# Substitutions in an antibody Fv directed at a Mediterraneibacter lyase

The target is a Mediterraneibacter protein, or possibly one domain of it, from the group of lactoylglutathione lyase and related lyases. The site comprises a helix, the loop that follows it and part of a strand.

Target sequence: MRLRNILIVVEDIEKSKKFYHDLFGLDVILDNEENVILTEGLVLQEKTIWKNFLERDIISENNSCELYFEEKNIEAFVEKLDKLYPDIKYVNRLMTHSWGQKIVRFYDLDGNLIEVGTPM

Starting Fv: VH: QITLKESGPTLVKPTQTLTLTCTVSGFSLSKNGVHWIRQPPGKALEWLGVIWTDGDARYNAAFMSRLTITKDNSKNQVVLTMNNMDPVDTATYYCARYDFESGTFSYWGQGTLVTVSS VL: DIQMTQSPSSLSASVGDRVTITCKASQDIGKFVAWYQQKPGKAPKLLIYDSSNRATGVPDRFSGSGYGTDFTFTISSLQPEDIATYFCQQSDSLPATFGQGTKLEIK

Here is the predicted structure of the unmutated complex.
């Protein structure tokens, strides 16, 4: 058994492709227009098709899971985030845990939860 | 130990170009962006723009047609240039450093008053 | 742009009084509001960020609260050195926008 993909739901595939490339360097492996596979196994799924397939509402900012990314230069990352996506919705600003790790949490363009943290 | 200090002319005639310099100490312009914020007498603060660590700038839309922000990392200097000054631009001009944990301006220069009049 | 509407514009109080100042944002900004103190001829000084966190070195008589659009700043026991103008700032997005200020005077 192997975890193959993690799928997130997005409104605009092209904007989300750019978002994950700009911030995390993820590249397109397979582009099926309304379903796109990125490097690291992340899948972007167009929202309308997915809602119709599941016959369920897609709930933004539900906090049921998070994508976790590791970044050594987290301050530079936060500046890049603020520069490129000035309307980004933070959950918390850059903070330092008692054990020394720095982290930040925000939503992507579609309310999918992201955490970025320094290496442990 | 972190300081910012604004310098430049205190009196400018209408239509002239204002040039202000912010000199920083105690941090690197390669690691923190610097913002310009002004305060007209008796009025609220107005954000003018930012210069990022990579040298790109973003401007308040209300001023962007006549505003330029540049920097020289080796001189620890950030330069504000504002064209076509008008008496309504009379204000105290501040440079300020963004702080990542507060998400706002923890460090300010003392400010310099610029008067625009004939 | 996000507008910050601050109330009152001026306030007179006695030493030891509890002082409350409010700000209203024109849209939901979560917790991302800051409060500043500005004395005449001086630069603003950050007191509160993220609605309720005190900046380093700020006395605990200064506090803040609120989420969404309605925010409150409180001085629990006014001291003589607290004579200043106080103002809020939304820190959610650029351009940064500021309340018009509350001038605080001692009776």
């Amino acid at each position: 058994m192997r975890l193959r993909n993690i799928l997130i739901v997005v409104e605009d595939i092209e904007k989300s492709k750019k978002f994950y490339h700009d911030l995390f360097g993820l590249d397109v492996i397979l582009d099926n227009e309304e379903n796109v596979i990125l490097t690291e196994g992340l899948v972007l799924q167009e929202k309308t098709i997915w809602k119709n397939f599941l016959e369920r509402d897609i709930i933004s900012e539900n906090n049921s899971c998070e994508l976790y990314f590791e970044e050594k230069n987290i301050e530079a990352f936060v500046e890049k985030l603020d520069k490129l996506y000035p309307d980004i919705k933070y959950v918390n600003r850059l903070m330092t845990h008692s054990w020394g790790q720095k982290i930040v949490r925000f939503y992507d363009l579609d309310g999918n939860l992201i955490e970025v943290g320094t290496p442990m | 130990q972190i300081t910012l200090k604004e310098s430049g002319p205190t009196l400018v005639k209408p239509t002239q170009t204002l040039t202000l310099t912010c000199t920083v100490s105690g941090f690197s312009l390669s690691k923190n962006g610097v913002h310009w914020i002004r305060q007209p007498p008796g009025k609220a603060l107005e954000w003018l723009g930012v210069i990022w660590t990579d040298g790109d700038a973003r401007y308040n839309a209300a001023f962007m047609s006549r505003l330029t922000i540049t920097k020289d990392n080796s001189k620890n200097q950030v330069v504000l240039t504002m064209n076509n000054m008008d008496p309504v631009d009379t204000a105290t001009y501040y440079c300020a450093r963004y702080d990542f944990e507060s998400g706002t301006f923890s460090y300010w220069g003392q400010g310099t008053l610029v008067t625009v009049s004939s | 742009d996000i507008q910050m509407t601050q109330s009152p514009s001026s306030l007179s109080a006695s030493v030891g009084d509890r002082v409350t100042i409010t700000c209203k944002a024109s849209q939901d900004i979560g917790k991302f509001v800051a409060w500043y103190q500005q004395k005449p001829g001086k630069a603003p000084k950050l007191l509160i960020y993220d609605s309720s966190n005190r900046a380093t070195g700020v006395p605990d008589r200064f506090s803040g609260s609120g989420y969404g659009t309605d925010f409150t700043f409180t001085i629990s026991s006014l001291q003589p050195e607290d004579i200043a103008t106080y103002f809020c700032q939304q820190s959610d997005s650029l351009p940064a926008t500021f309340g018009q200020g509350t001038k605080l005077e001692i009776k």

All structures and binding outcomes described here are computed, and none has been measured. Numbering runs sequentially along each chain, with antibody residues labelled heavy or light.

In the starting model, heavy Trp52 rests against Glu79 and Lys83 of the target helix. Heavy Thr53 hydrogen-bonds to that glutamate, while heavy Asp54 and Asp56 form salt bridges with the lysine. Along the target loop, light Phe32 lies against Tyr90 and Arg93. This design is the first lead, and each candidate is built on and compared with the current lead.

## Heavy D56E and F100N

Given heavy D56E and F100N, the Fv is predicted to bind far worse. In the lead, heavy Asp56 pairs with target Lys83, and heavy Phe100 lies against target Glu75, Val78, Glu79 and Leu94. The candidate cannot be placed reliably on the target. A small, polar asparagine probably covers this partly nonpolar patch poorly, although the longer glutamate may also disturb the salt bridge. Neither substitution is kept.

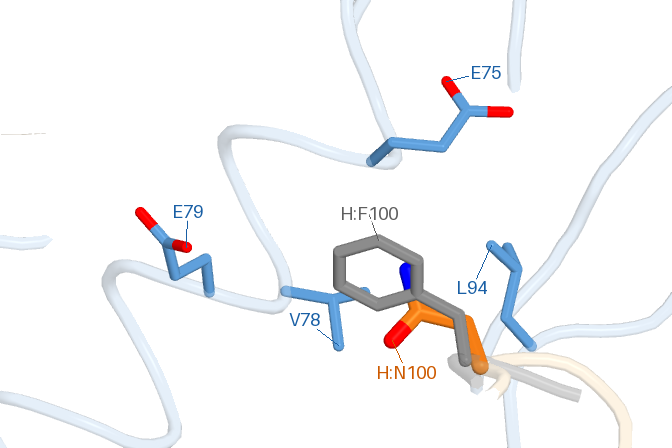
Heavy F100N, with the old side chain in gray, the new one in orange, and target Glu75, Val78, Glu79 and Leu94 in blue. Throughout, dashed lines are the polar contacts of just the one model drawn; the discussion ignores those that don't recur across predictions.

## Light D92Q

Computed against the current lead, light D92Q is positive for binding. The aspartate, in CDR-L3, only grazes target Arg93, whereas glutamine hydrogen-bonds to the backbone of target Ile88. Glutamine reaches farther and its amide can donate a hydrogen bond, which plausibly suits the exposed backbone of this loop. The candidate becomes the current lead.

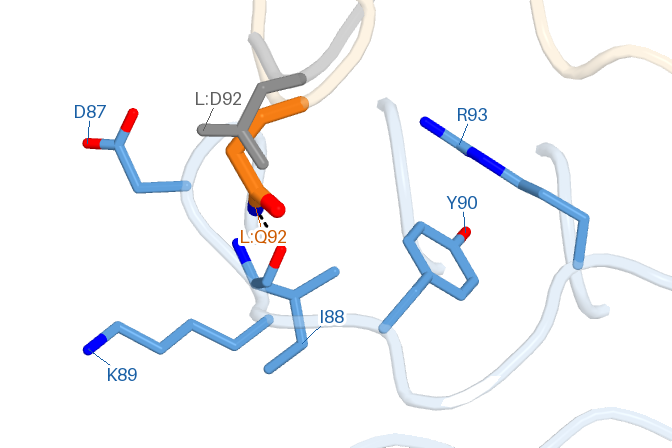
Light D92Q beside target Asp87, Ile88, Lys89, Tyr90 and Arg93.

## Heavy G103S and light S91E

Taken as a pair, heavy G103S and light S91E appear to disfavor predicted binding. Both original residues adjoin target Arg93: heavy Gly103 brushes it, and light Ser91 hydrogen-bonds to it through the backbone. No dependable complex emerges for the candidate. Larger side chains may crowd the arginine despite the complementary charge of glutamate. The lead is unchanged.

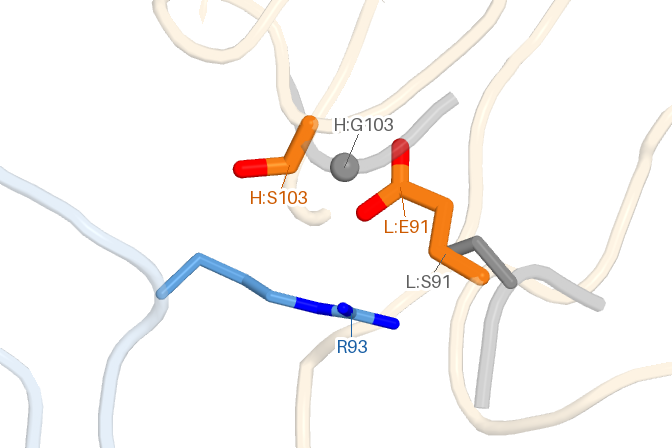
Light S91E and heavy G103S around target Arg93.

## Light Q92W

For light Q92W, the prediction is a large impairment of binding. The substitution removes the amide that bonds to the backbone of target Ile88, and the position of the Fv becomes uncertain. A rigid, bulky indole probably cannot reproduce the flexible polar reach of glutamine, which is retained.

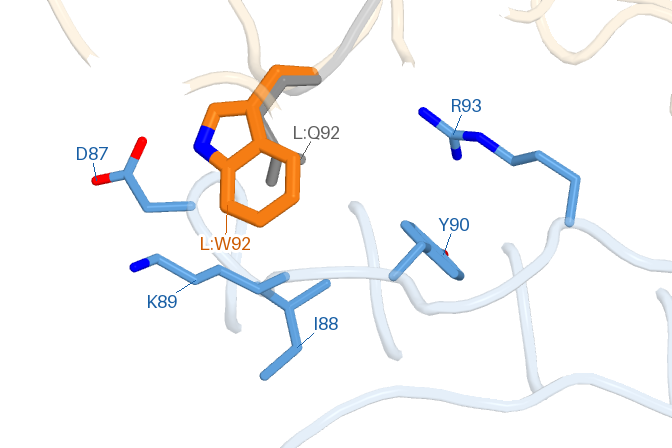
Light Q92W laid onto the earlier design's pose, near target Asp87, Ile88, Lys89, Tyr90 and Arg93.

## Heavy W52Y

If the Fv receives heavy W52Y, it is expected to bind worse. The CDR-H2 tryptophan covers target Glu79 and Lys83, whose side chains offer nonpolar stems beneath their charged tips. Tyrosine remains aromatic but yields no trustworthy arrangement of the complex. Its hydroxyl may be poorly accommodated, though no contact establishes this. Tryptophan stays.

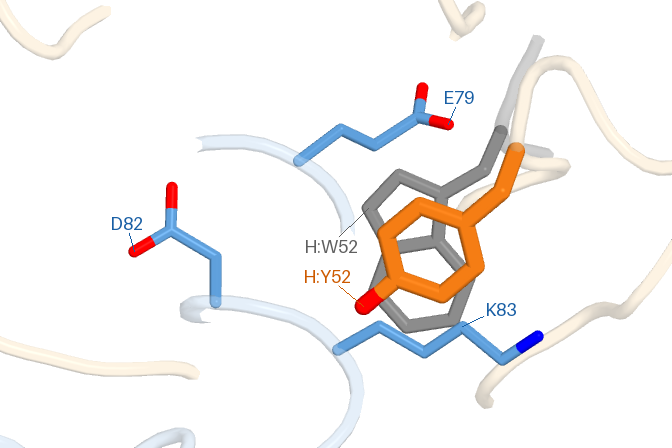
Heavy W52Y beside target Glu79, Asp82 and Lys83.

## Heavy G103Q and light Q92D

Relative to the current lead, heavy G103Q with light Q92D computes as strongly negative for binding. The light substitution gives up the amide bonded to target Ile88, the heavy one introduces a long side chain near target Arg93, and no credible placement results. Since the starting design does form a modelled interface with light Asp92, crowding at heavy position 103 may contribute. Both are discarded.

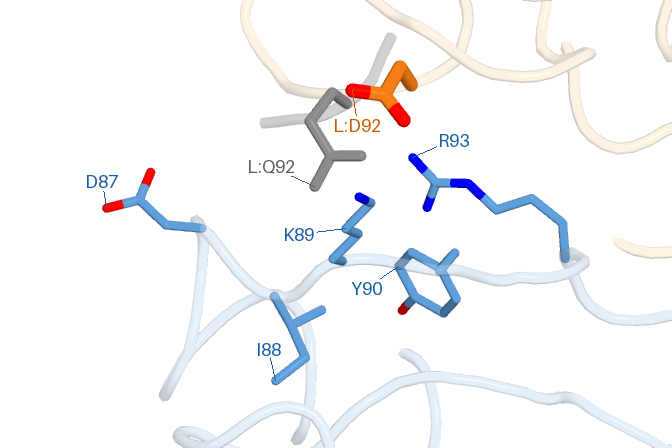
Light Q92D with the target loop residues Asp87 to Tyr90 and Arg93.

## Heavy W52H and light Q92L

Together, heavy W52H and light Q92L appear to disfavor modelled binding severely. Histidine offers a smaller, more polar ring to target Glu79 and Lys83, and the leucine side chain cannot hydrogen-bond to target Ile88. Either change could explain why the candidate finds no well-defined position, and the lead stands.

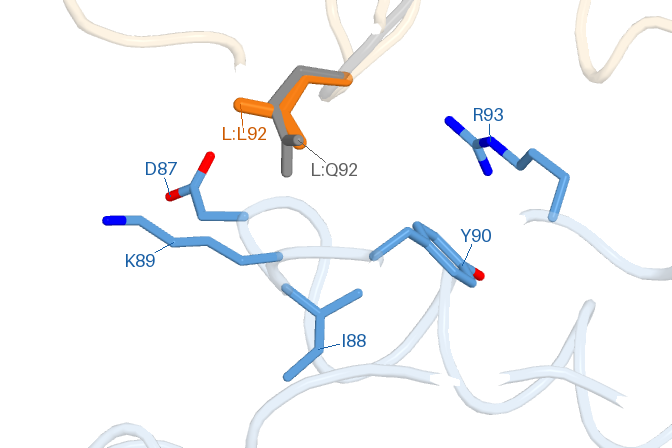
Light Q92L superimposed on the earlier design's pose, with target Asp87 to Tyr90 and Arg93.

## Light F32W

Light F32W is a probable wash for predicted binding. Phenylalanine in CDR-L1 lies against target Tyr90 and Arg93, and tryptophan keeps these partners while extending to target Val91 and Asn92. The loop seems to have room for a larger ring, but the wider contact brings no evident benefit. Phenylalanine is carried forward.

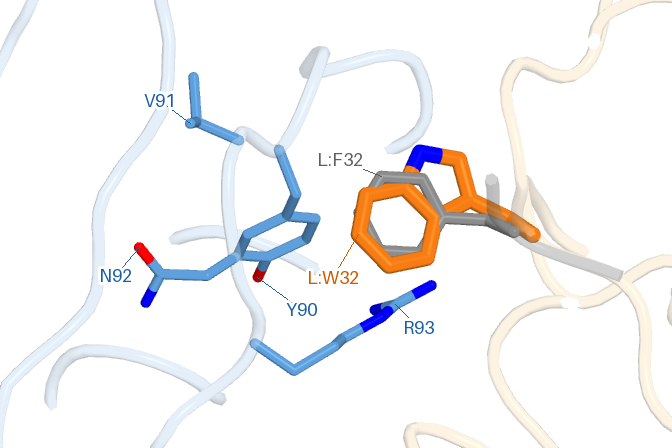
Light F32W against target Tyr90, Val91, Asn92 and Arg93.

## Heavy F100L and light L94V

With heavy F100L and light L94V, the Fv is predicted to bind better. Heavy Leu100 preserves the phenylalanine's packing against target Glu75, Val78 and Leu94, and its backbone gains a hydrogen bond to target Arg93. Light Leu94 scarcely reaches target Pro86, whereas valine settles against target Asp82.

Elsewhere, heavy Glu101 now meets target Leu94, light Phe32 meets target Val91, and light Gln92 meets target Lys89. Smaller side chains that remain hydrophobic may let the Fv sit more closely, although neither substitution can be credited alone. Both enter the current lead.

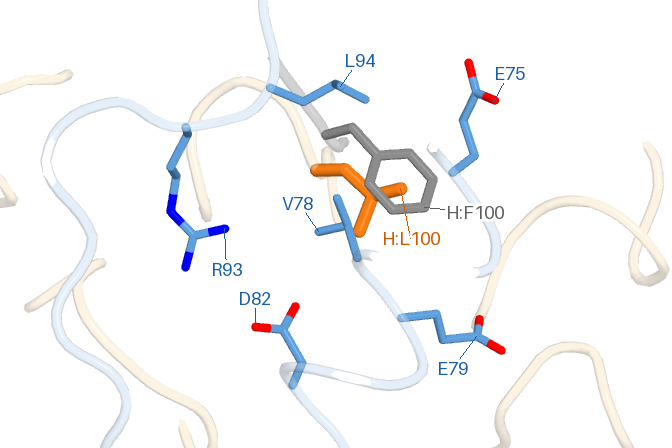
Heavy F100L among target Glu75, Val78, Glu79, Asp82, Arg93 and Leu94.

## Light K31W and V94Y

The computed outcome of light K31W with V94Y is essentially flat for binding. Light position 31 only skims target Val91 as either lysine or tryptophan. Light Tyr94 keeps the valine's contact with target Asp82 and adds packing and a backbone-to-backbone hydrogen bond with target Pro86. However, heavy Leu100 loses its bond to target Arg93, so gains and losses may cancel. The pair is not adopted.

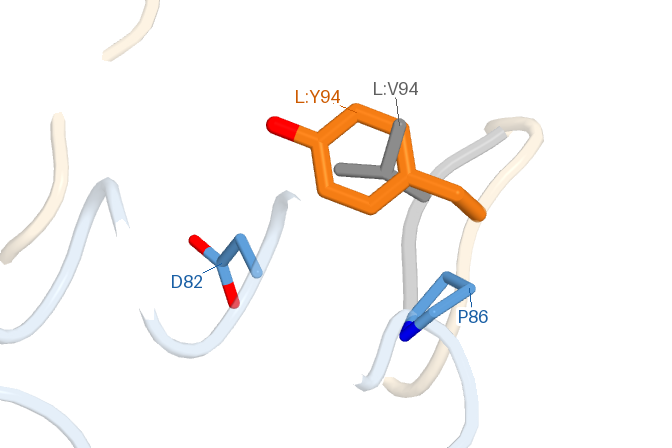
Light V94Y beside target Asp82 and Pro86.

## Heavy Y98D and S102F

In combination, heavy Y98D and S102F appear highly unfavorable to predicted binding. In the lead's CDR-H3, Tyr98 hydrogen-bonds to target Arg93, and Ser102 touches that arginine lightly. The candidate has no reliable bound structure. Aspartate may be too short to replace the tyrosine, or phenylalanine too bulky for its surroundings. The lead is retained.

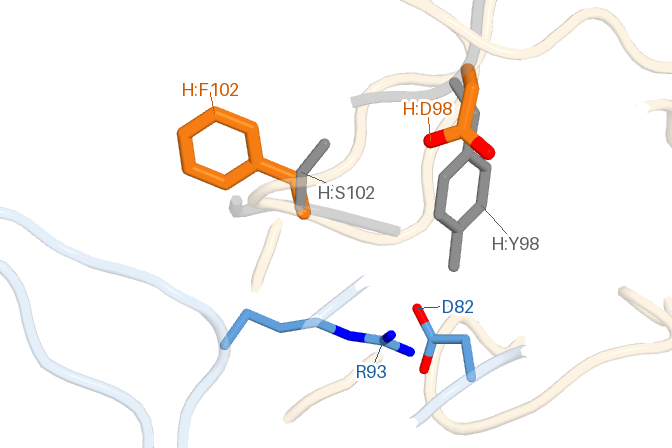
Heavy Y98D and S102F with target Asp82 and Arg93.

## Heavy D56E and light S93N

For heavy D56E with light S93N, modelling indicates a probable large impairment. Heavy Asp56 forms a salt bridge with target Lys83, while light Ser93 lies at the fringe of target Pro86 and Arg93. Although both changes are conservative, the complex is no longer predicted with confidence. The salt bridge may depend on side-chain length, but D56E is never examined alone. Neither is kept.

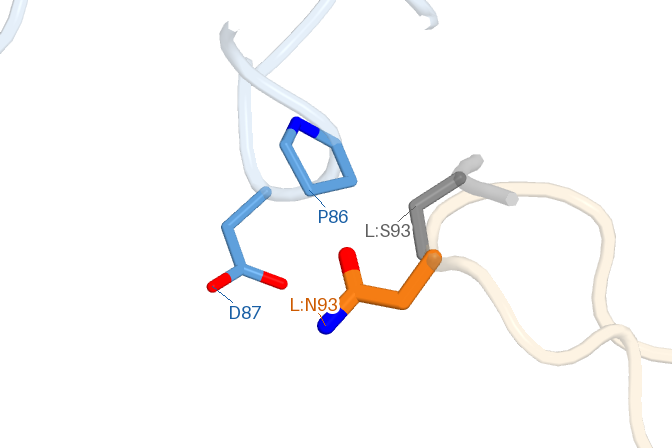
Light S93N laid onto the earlier design's pose, near target Pro86 and Asp87.

## Light G30S and P95R

If given light G30S and P95R, the Fv is expected to bind far better. Light Pro95 makes no persistent target contact, whereas arginine lies against target Pro86 and forms a salt bridge with target Asp87. Light position 30 has no stable partner before or after.

Nearby, light Ser93 gains a hydrogen bond to the backbone of target Pro86, and light Gln92 exchanges the backbone of target Ile88 for that of Tyr90. A close approach of like charges between heavy Asp54 and target Glu79 also disappears. The contacts point to the arginine, though an indirect role for G30S remains possible. This candidate becomes the current lead.

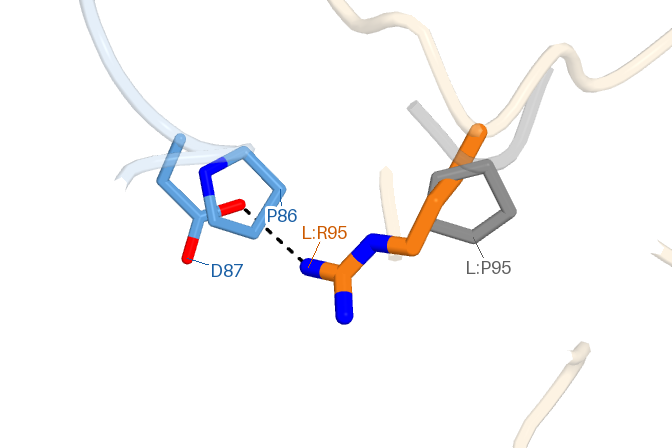
Light P95R beside target Pro86 and Asp87.

## Light V94L and R95P

Computed against the current lead, light V94L with R95P is strongly negative for binding. Neither restored residue engages the target steadily, so their contacts with target Asp82, Pro86 and Asp87 vanish. Light Gln92 returns to target Ile88, and heavy Arg58 moves from target Lys83 to Pro86. Heavy Trp52 also parts from target Asp82, as does heavy Leu100 from target Leu94.

Light Ser30 is still present and evidently cannot sustain the gain, which supports the joint importance of light Val94 and Arg95. Both remain in the lead.

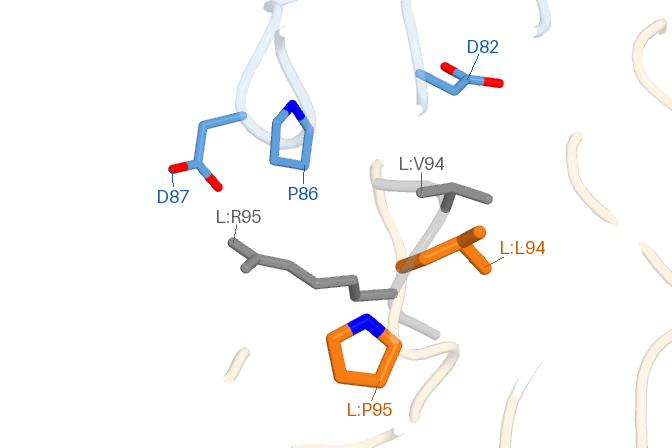
Light V94L and R95P with target Asp82, Pro86 and Asp87.

## Heavy W52R and light S93W

Taken together, heavy W52R and light S93W appear to weaken predicted binding greatly. Heavy Trp52 spans target Glu79, Asp82 and Lys83, but arginine touches only the lysine, despite the neighboring acids. Light Trp93 leans on target Asp87 in place of the serine's hydrogen bond to target Pro86.

Light Arg95 gains a bond to that proline's backbone, but light Asp28 loses its salt bridge with target Lys89, light Gln92 its bond to target Tyr90, and heavy Arg58 its contact with target Lys83. These scattered losses suggest a poorer overall fit, and the lead stands.

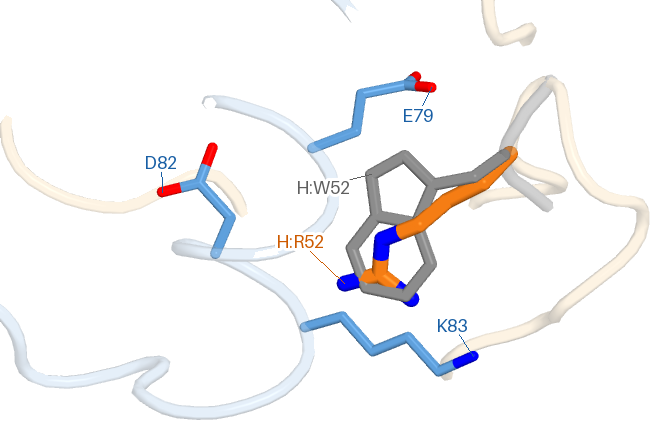
Heavy W52R beside target Glu79, Asp82 and Lys83.

## Heavy W52K and light V94Y

Heavy W52K with light V94Y gives a probable severe impairment of computed binding. The substitutions replace the ring lying across the target helix and the valine against target Asp82, leaving no convincing placement. Light Tyr94 is tolerated in an earlier candidate, so the lysine is the likelier cause, although the background differs. Neither is carried forward.

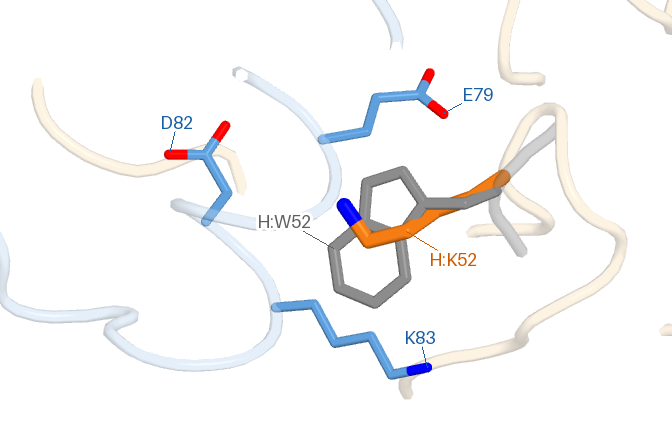
Heavy W52K with target Glu79, Asp82 and Lys83.

## Heavy W52F and S102T

Given heavy W52F and S102T, the Fv is predicted to bind about as well as the current lead. Phenylalanine covers target Glu79, Asp82 and Lys83 as tryptophan does, and threonine, like serine, makes only glancing contact with target Arg93. A nonpolar aromatic face therefore seems sufficient at heavy position 52. The lead is unchanged.

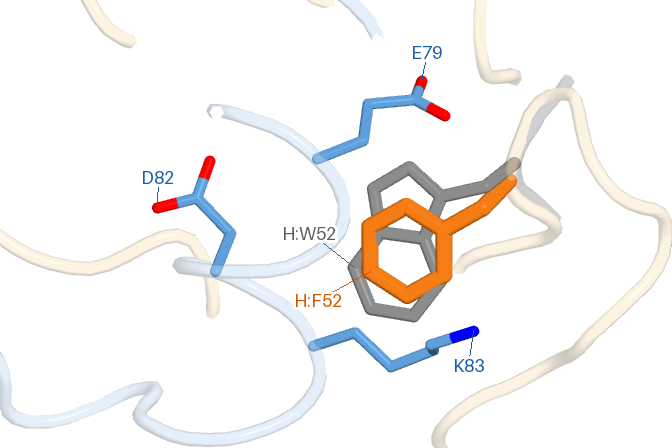
Heavy W52F against target Glu79, Asp82 and Lys83.

## The resulting design

The best design overall carries heavy F100L and light G30S, D92Q, L94V and P95R. It is predicted to bind far better than the starting Fv, and its interface is modelled with confidence.

Final Fv: VH: QITLKESGPTLVKPTQTLTLTCTVSGFSLSKNGVHWIRQPPGKALEWLGVIWTDGDARYNAAFMSRLTITKDNSKNQVVLTMNNMDPVDTATYYCARYDLESGTFSYWGQGTLVTVSS VL: DIQMTQSPSSLSASVGDRVTITCKASQDISKFVAWYQQKPGKAPKLLIYDSSNRATGVPDRFSGSGYGTDFTFTISSLQPEDIATYFCQQSQSVRATFGQGTKLEIK

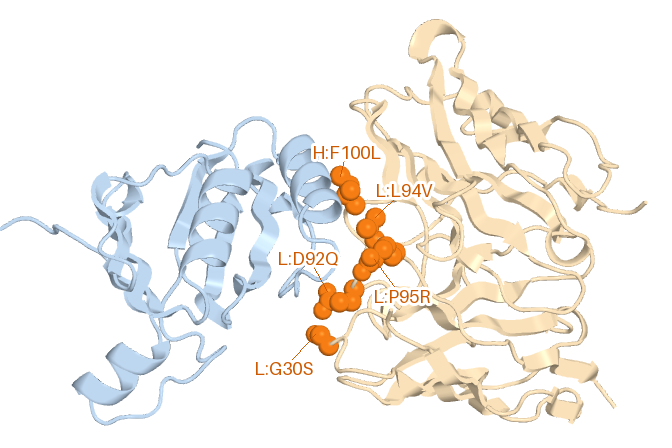
The whole final complex, with the target in pale blue, the Fv in pale orange, and side chains that differ from the start as orange spheres.

## What the predictions favor at this site

On the target helix, the predictions favor a largely nonpolar aromatic ring, tryptophan or phenylalanine, at heavy position 52. Around it, heavy Thr53 bonds to target Glu79, and the short acids at heavy positions 54 and 56 pair with target Lys83. Heavy position 100 suits a hydrophobic residue such as leucine against target Glu75 and Leu94, accompanied by a compact valine at light position 94 against target Asp82.

Along the target loop, they favor hydrogen bonds to the backbone from light Gln92 and Ser93, an aromatic ring at light position 32, and complementary charges: light Arg95 for target Asp87 and light Asp28 for target Lys89. Target Arg93 is held by heavy Tyr98 and the backbones of heavy Leu100, light Ser91 and light Gln92, an arrangement that seems best served by keeping heavy positions 102 and 103 and light position 91 small.

The predictions argue against tyrosine at heavy position 52 and against replacing light Gln92. Less directly, because the evidence comes from paired substitutions, they disfavor histidine or a positive charge at heavy position 52, a longer acid at heavy position 56, asparagine at heavy position 100, and new acids beside target Arg93. Larger rings at light positions 31, 32 and 94 can be tolerated, but added contact alone does not ensure better predicted binding.